Side-chain changes in a minibinder against a staphylococcal DUF7659 family protein

The surface covered by the binder on its target, a DUF7659 family protein from Staphylococcus, consisted of short strands and loops bearing aromatic and aliphatic side chains, flanked by helices with many polar and charged residues. All structures and changes in binding described here were computed, and none was measured.

Target sequence: MESYRKLKERHQKEFNELPLFFAFDDEQYKRGLKKVNATKDTKIVQISGMCYCKASDSQKVIDLLKRHQREHLDNMIASRDYIYNMISYELANKEYHFSRDLDDVLSDCVPEEAYGIVPNISNIIKEAVKDYEANVG

Starting sequence of the 75-residue binder: MDVSLSPEDIFFILKPIREVPSGSLDEEIRKLLKKAREELIEEMGITPEEFDEIVDGGDKEEVYARIQRALRRRQ

At each step, changes were made to the best binder so far, called the baseline, and the variant was compared with it. Changes were carried forward only where stated.

1. E19W replaced binder Glu19, a strand residue that lay against target Lys43 and formed a salt bridge with it. The change was predicted to be strongly deleterious. The variant could not be placed reliably on the target; loss of the charge pair and the bulk of the indole may both have contributed.

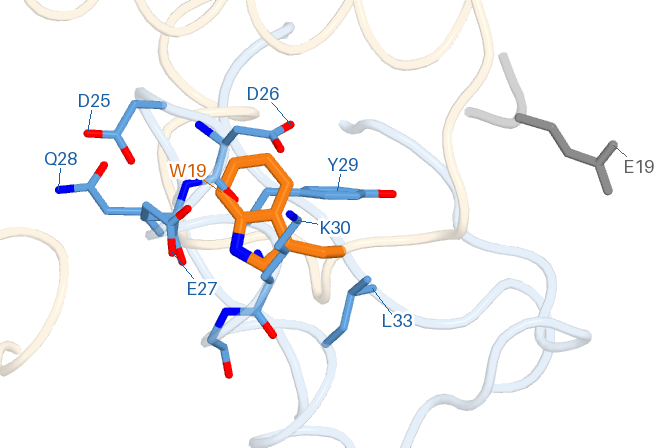
E19W superimposed on the baseline pose near target Asp26, Tyr29 and Lys30, with the old side chain gray, the new one orange and target residues blue. Here and below, any dashes link polar atoms that lie close in one sampled model; the discussion ignores those that don't recur across predictions.

2. L33V + E61P altered binder Leu33, which contacted target Phe24 from helix 2, and binder Glu61 in helix 4, which touched target Gln12 and Phe15 and made a backbone hydrogen bond to Asn16. Together they were predicted to be deleterious. Val33 reached target Met50 as well as Phe24, while Pro61 kept its neighbours but lost the hydrogen bond. Proline's lack of an amide hydrogen offered a plausible cause, although neither change was tested alone.

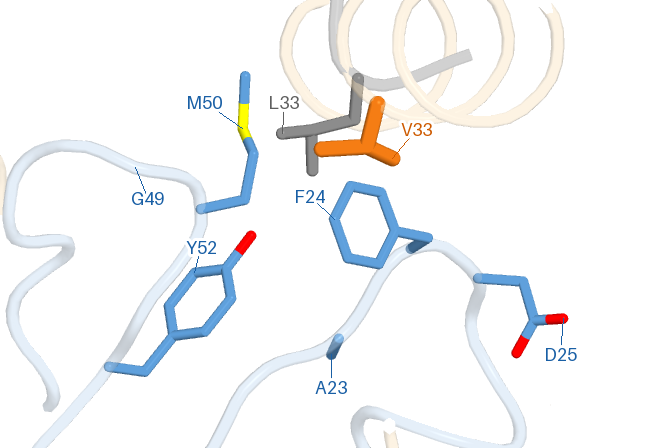
L33V beside target Phe24, Met50 and Tyr52.

3. F51Y added a hydroxyl to binder Phe51, which rested against target Phe24 from helix 3. This was predicted to be deleterious. No dependable bound arrangement emerged, perhaps because the hydroxyl was poorly accommodated in a nonpolar contact.

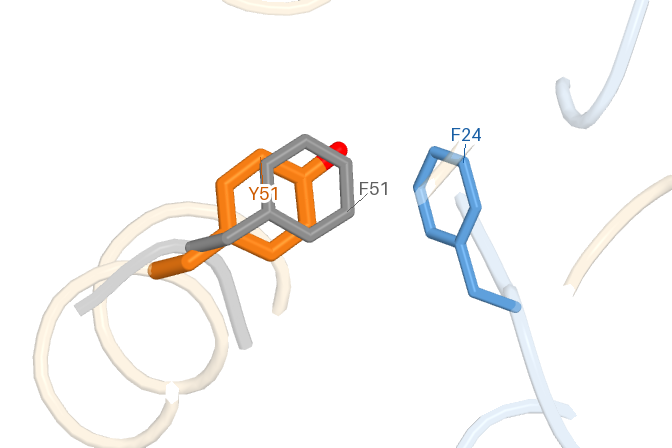
F51Y beside target Phe24.

4. R37D reversed the charge of binder Arg37, a helix 2 residue lying against target Phe24. The reversal was predicted to be deleterious. Asp37 touched target Phe24 and Met50, but the binder shifted, and its Leu33, Leu40 and Val55 left Phe24 as its Ile41 moved in. The long arginine side chain may have helped hold the original packing around that ring.

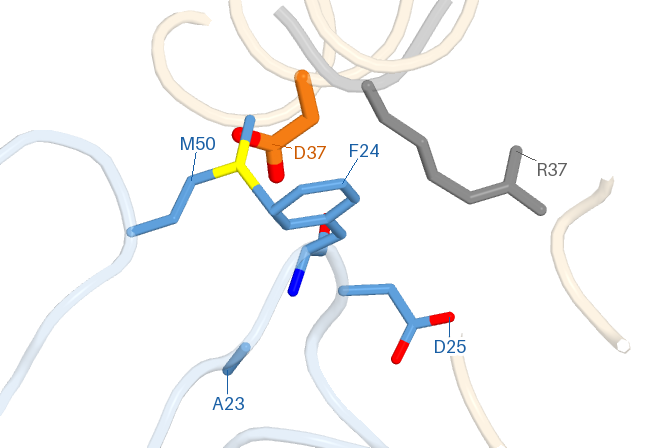
R37D with target Phe24, Asp25 and Met50.

5. I13Y + L40K changed binder Ile13 in helix 1, which had no persistent target contact, and binder Leu40 in helix 2, which touched target Phe24. The pair was predicted to be strongly deleterious, and the binder's position became uncertain. A charge near Phe24 or crowding by the tyrosine could have been responsible.

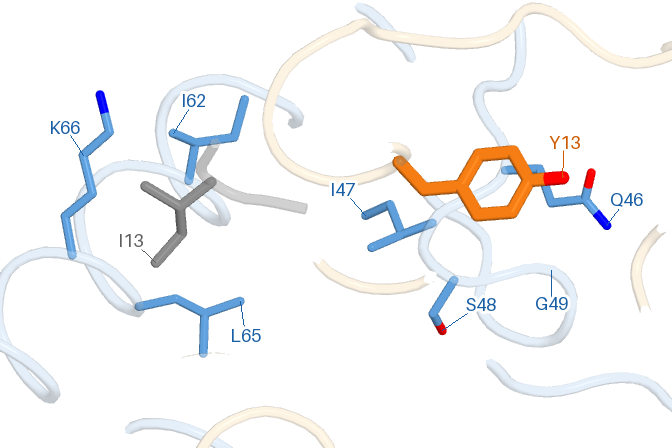
I13Y superimposed on the baseline pose near target Ile47, Ser48, Ile62 and Leu65.

6. L33A shortened binder Leu33, which lay against target Phe24. It was predicted to be beneficial and entered the baseline. Ala33 contacted target Phe24 and Met50, and binder Ile17 gained contact with target Val45. The small, helix-favoring alanine probably allowed a closer fit. Valine had also reached Met50 in step 2, but the accompanying proline prevented a direct comparison.

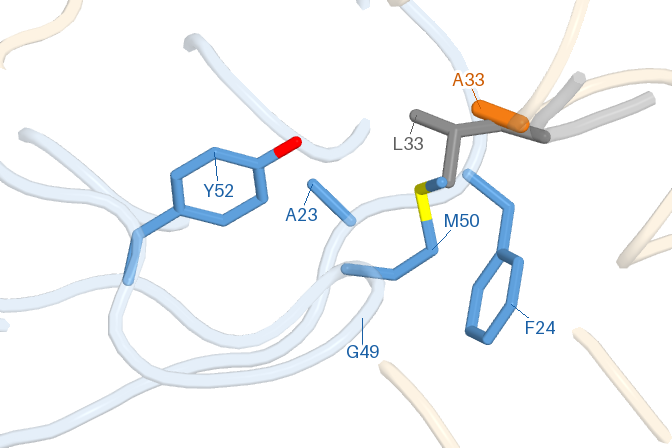
L33A with target Phe24, Gly49 and Met50.

7. V63K put a lysine in place of binder Val63, which contacted target Phe22 from helix 4. The effect was predicted to be strongly deleterious. No reliable complex was obtained, consistent with the cost of burying a charge against an aromatic patch.

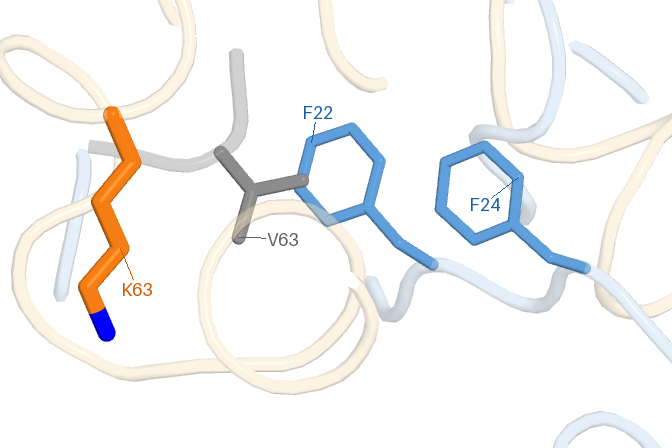
V63K superimposed on the baseline pose near target Phe22 and Phe24.

8. F12L + R37Y replaced binder Phe12, which grazed target Ile47, Ser48 and Gly49 from helix 1, and binder Arg37, which touched target Phe24. This combination was predicted to be strongly deleterious and left the binding mode unresolved. As in step 4, losing Arg37 may have mattered, but the effect of F12L could not be separated from it.

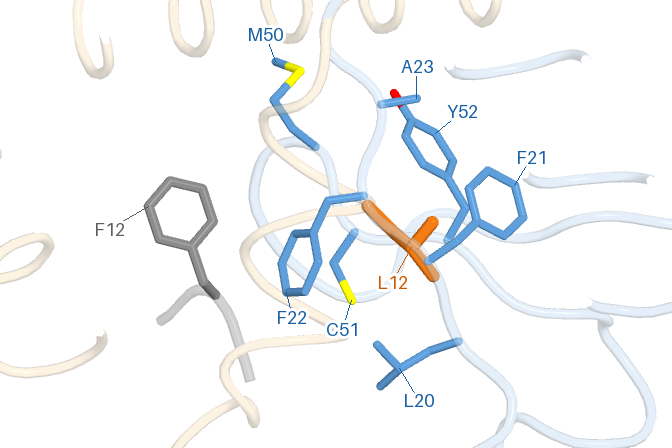
F12L superimposed on the baseline pose near target Phe21, Phe22 and Met50.

9. D52A + D56A removed carboxylates from binder helix 3. Asp52 had hydrogen-bonded to target Gln28, while Asp56 had formed a salt bridge with target Arg31 and a backbone hydrogen bond to Lys35. Their removal was predicted to be strongly deleterious. The alanines only brushed those partners, the binder moved, and its Lys60 lost a hydrogen bond to the backbone of target Leu20. One or both aspartates likely anchored this polar edge.

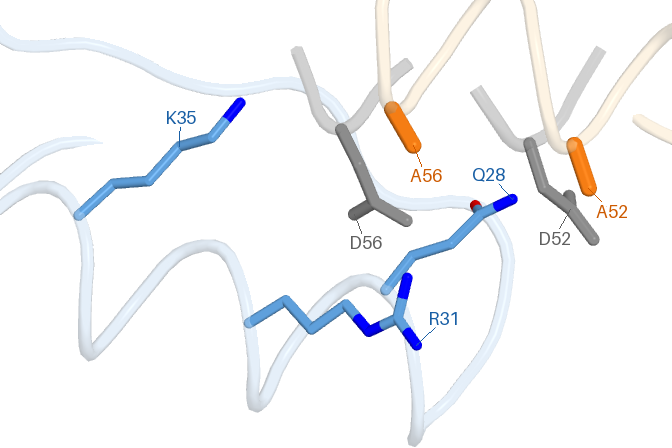
D52A + D56A with target Gln28, Arg31 and Lys35.

10. V3I enlarged binder Val3, in the N-terminal loop and without lasting target contact. The change was predicted to be neutral. Ile3 also stayed unengaged, so the added carbon apparently had nothing to pack against.

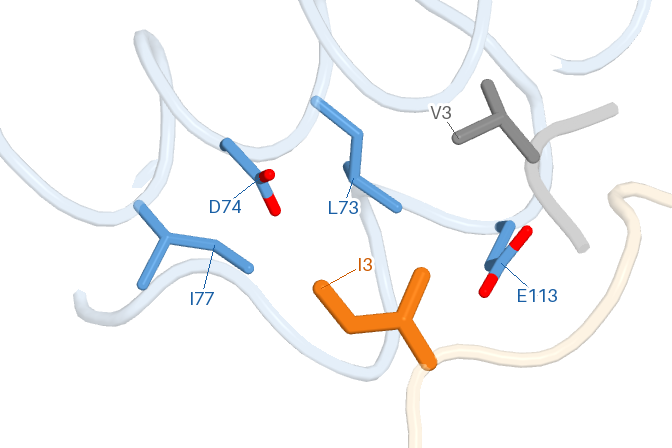
V3I near target Leu73, Asp74 and Ile77, with the baseline binder superimposed on the new pose.

11. V3T gave the same unengaged binder valine a polar replacement of similar shape. It too was predicted to be neutral. Thr3 found no stable partner, and a salt bridge between binder Arg69 and target Asp104 disappeared without evident cost.

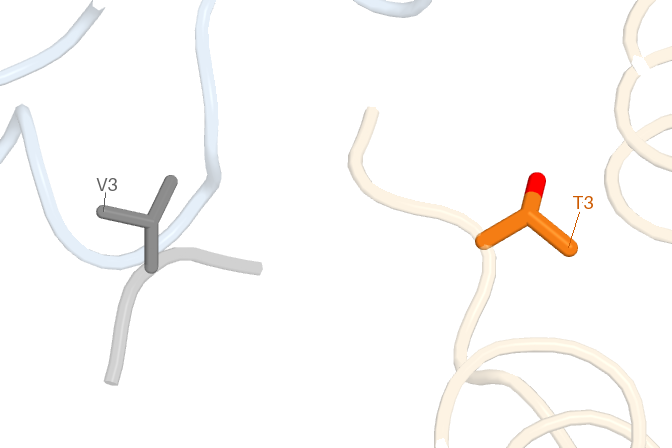
V3T with the baseline binder superimposed on the new pose and no target residue near enough to show.

12. A36V enlarged binder Ala36, which touched target Phe24 from helix 2. Predicted to be beneficial, it was carried forward. Val36 retained Phe24 and reached target Met50, as did binder Ile67, although binder Val55 and Lys60 stopped packing against target Gln28 and Leu20, respectively. The added methyl groups probably filled spare room in the hydrophobic patch.

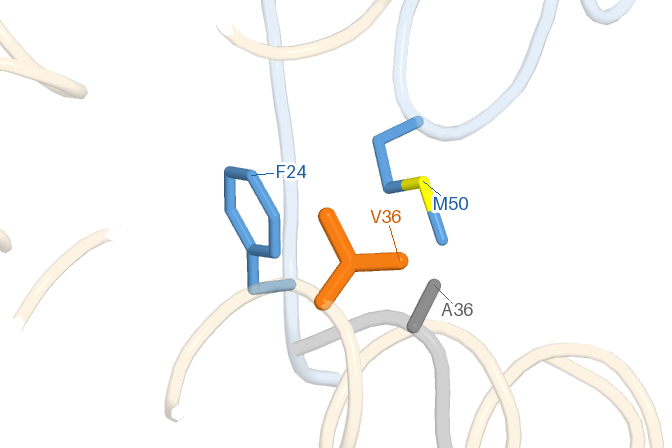
A36V with target Phe24 and Met50.

13. K60P replaced binder Lys60 in helix 4, which lay against target Phe15, Asn16 and Phe22 and hydrogen-bonded to the target backbone at Asn16, Leu18 and Leu20. Proline here was predicted to be deleterious. It touched only Phe15 and Asn16 and made none of the hydrogen bonds, suggesting that this site rewarded lysine's reach and its amino group.

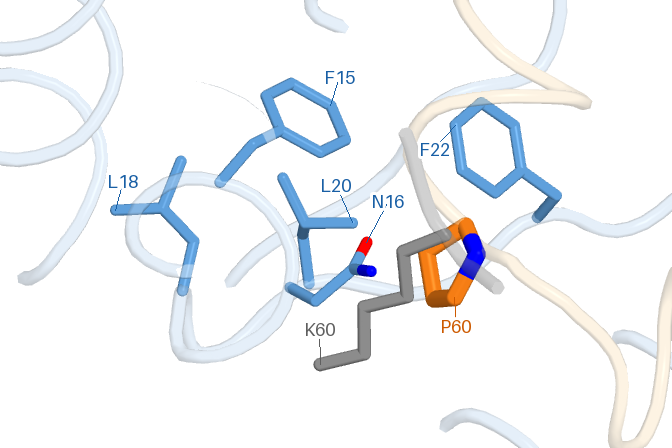
K60P with target Phe15, Asn16, Leu18, Leu20 and Phe22.

14. F11N + V63L changed binder Phe11 in helix 1, which lacked a consistent target contact, and binder Val63, which touched target Phe22. The pair was predicted to be beneficial, and both changes joined the baseline. Asn11 made no lasting contact at this stage, and Leu63 stayed on Phe22. Elsewhere, binder Ile17 and Val20 gained contacts with target Ile47 and Ile44, while binder Leu40 left target Phe24. Leucine may have filled the nonpolar site better without the charge introduced in step 7, but neither change could be credited alone.

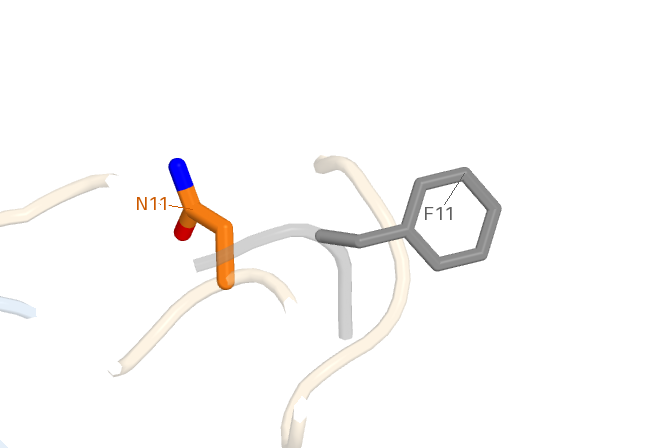
F11N with the baseline binder superimposed on the new pose and no target residue within drawing distance.

15. M1F replaced binder Met1, which touched target Leu73. The result was predicted to be neutral. Phe1 lay against target Asn93 and Lys94, and binder Asp2 gained a salt bridge with target Lys8, while binder Arg69 lost its bridge to target Asp108. Gains and losses may have cancelled.

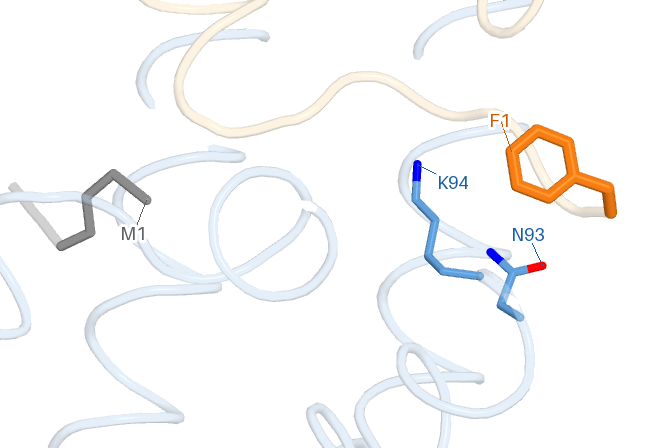
M1F near target Asn93 and Lys94, with the baseline binder superimposed on the new pose.

16. I10L exchanged binder Ile10, a helix 1 residue with no stable target contact, for its isomer. The exchange was predicted to be neutral. Leu10 reached target Leu65, but binder Leu5 and Val20 lost contact with target Gln69 and Ile44, so packing seemed to have been mainly redistributed.

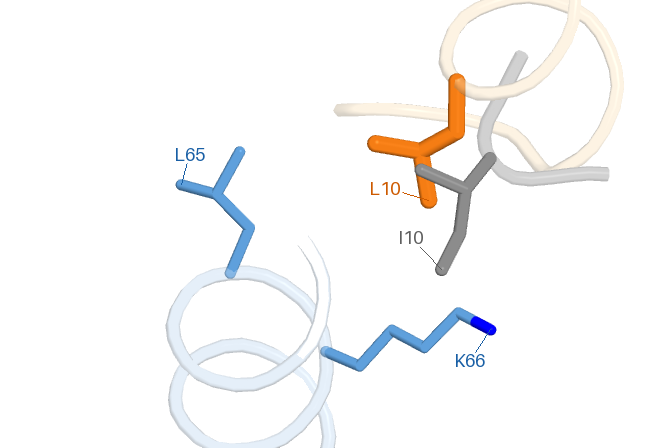
I10L near target Leu65 and Lys66, with the baseline binder superimposed on the new pose.

17. P16N replaced binder Pro16, a loop residue in marginal contact with target Gln46. This change was predicted to be beneficial and was retained. Asn16 lay against target Ser48 and formed a hydrogen bond with it, backbone to backbone, probably because removing proline supplied an amide hydrogen. Binder Asp2 also engaged target Lys8, Tyr89 and Asn93, though the same contacts had brought no net gain in step 15.

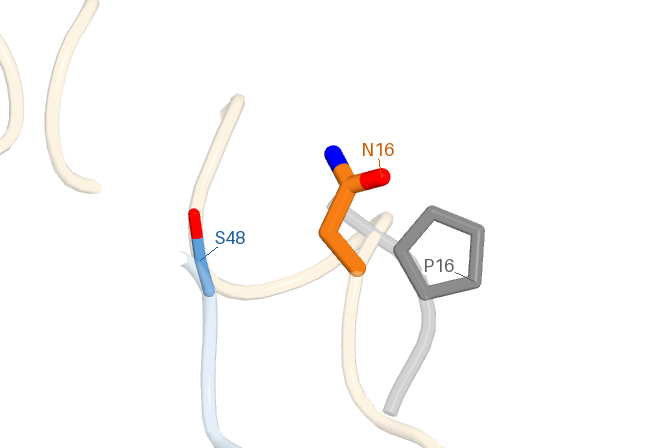
P16N beside target Ser48.

18. Q68V replaced binder Gln68 in helix 4, which hydrogen-bonded to the backbone and side chain of target Ser48. Valine was predicted to be neutral. It made no persistent target contact, and binder Tyr64 also lost its hydrogen bond to the Ser48 backbone. The contacts did not explain why these losses were tolerated.

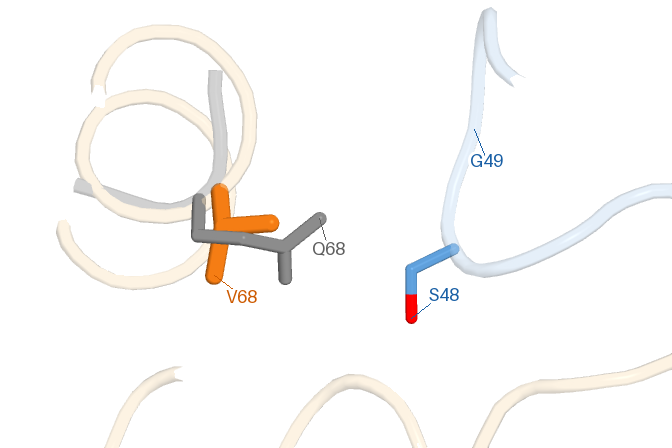
Q68V beside target Ser48 and Gly49.

The best design was the baseline set in step 17, carrying F11N + P16N + L33A + A36V + V63L. Together these changes were predicted to be strongly beneficial relative to the start, and the interface was modelled with confidence.

Final sequence: MDVSLSPEDINFILKNIREVPSGSLDEEIRKLAKKVREELIEEMGITPEEFDEIVDGGDKEELYARIQRALRRRQ

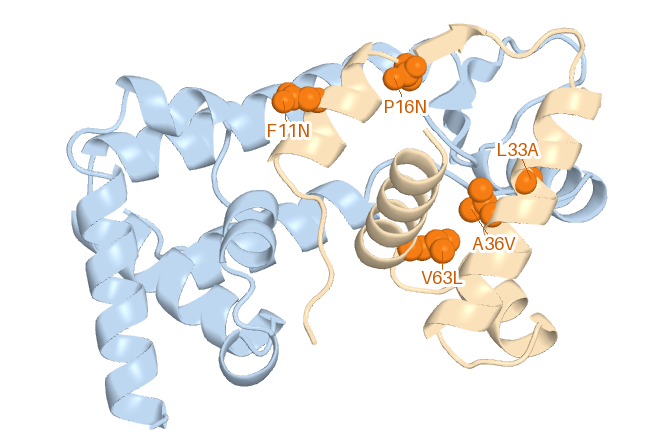
The final complex, with the target pale blue, the binder pale orange and side chains that differ from the start as orange spheres.

Overall, the predictions favored a closely fitted nonpolar surface around target Phe22, Phe24 and Met50. On the binder, this meant a small alanine at position 33, the somewhat larger valine at 36, phenylalanine rather than tyrosine at 51, and an aliphatic residue at 63, with the long Arg37 side chain left against target Phe24. Lysine at 63 and aspartate at 37 were disfavored. Leu63 and Asn11 were supported only as a pair, and the evidence against Leu12, Tyr13, Val33, Tyr37, Lys40 and Pro61 in the binder likewise came only from paired changes.

Around that core, the predictions favored specific polar partners: binder Asp52 and Asp56 facing target Gln28, Arg31 and Lys35, binder Lys60 reaching the target backbone at Asn16, Leu18 and Leu20, and glutamate rather than tryptophan at binder position 19. At binder position 16 they preferred asparagine, whose backbone could pair with target Ser48. They argued against removing both aspartates and against proline at 16 or 60, and were largely indifferent to the changes tried at binder positions 1, 3, 10 and 68.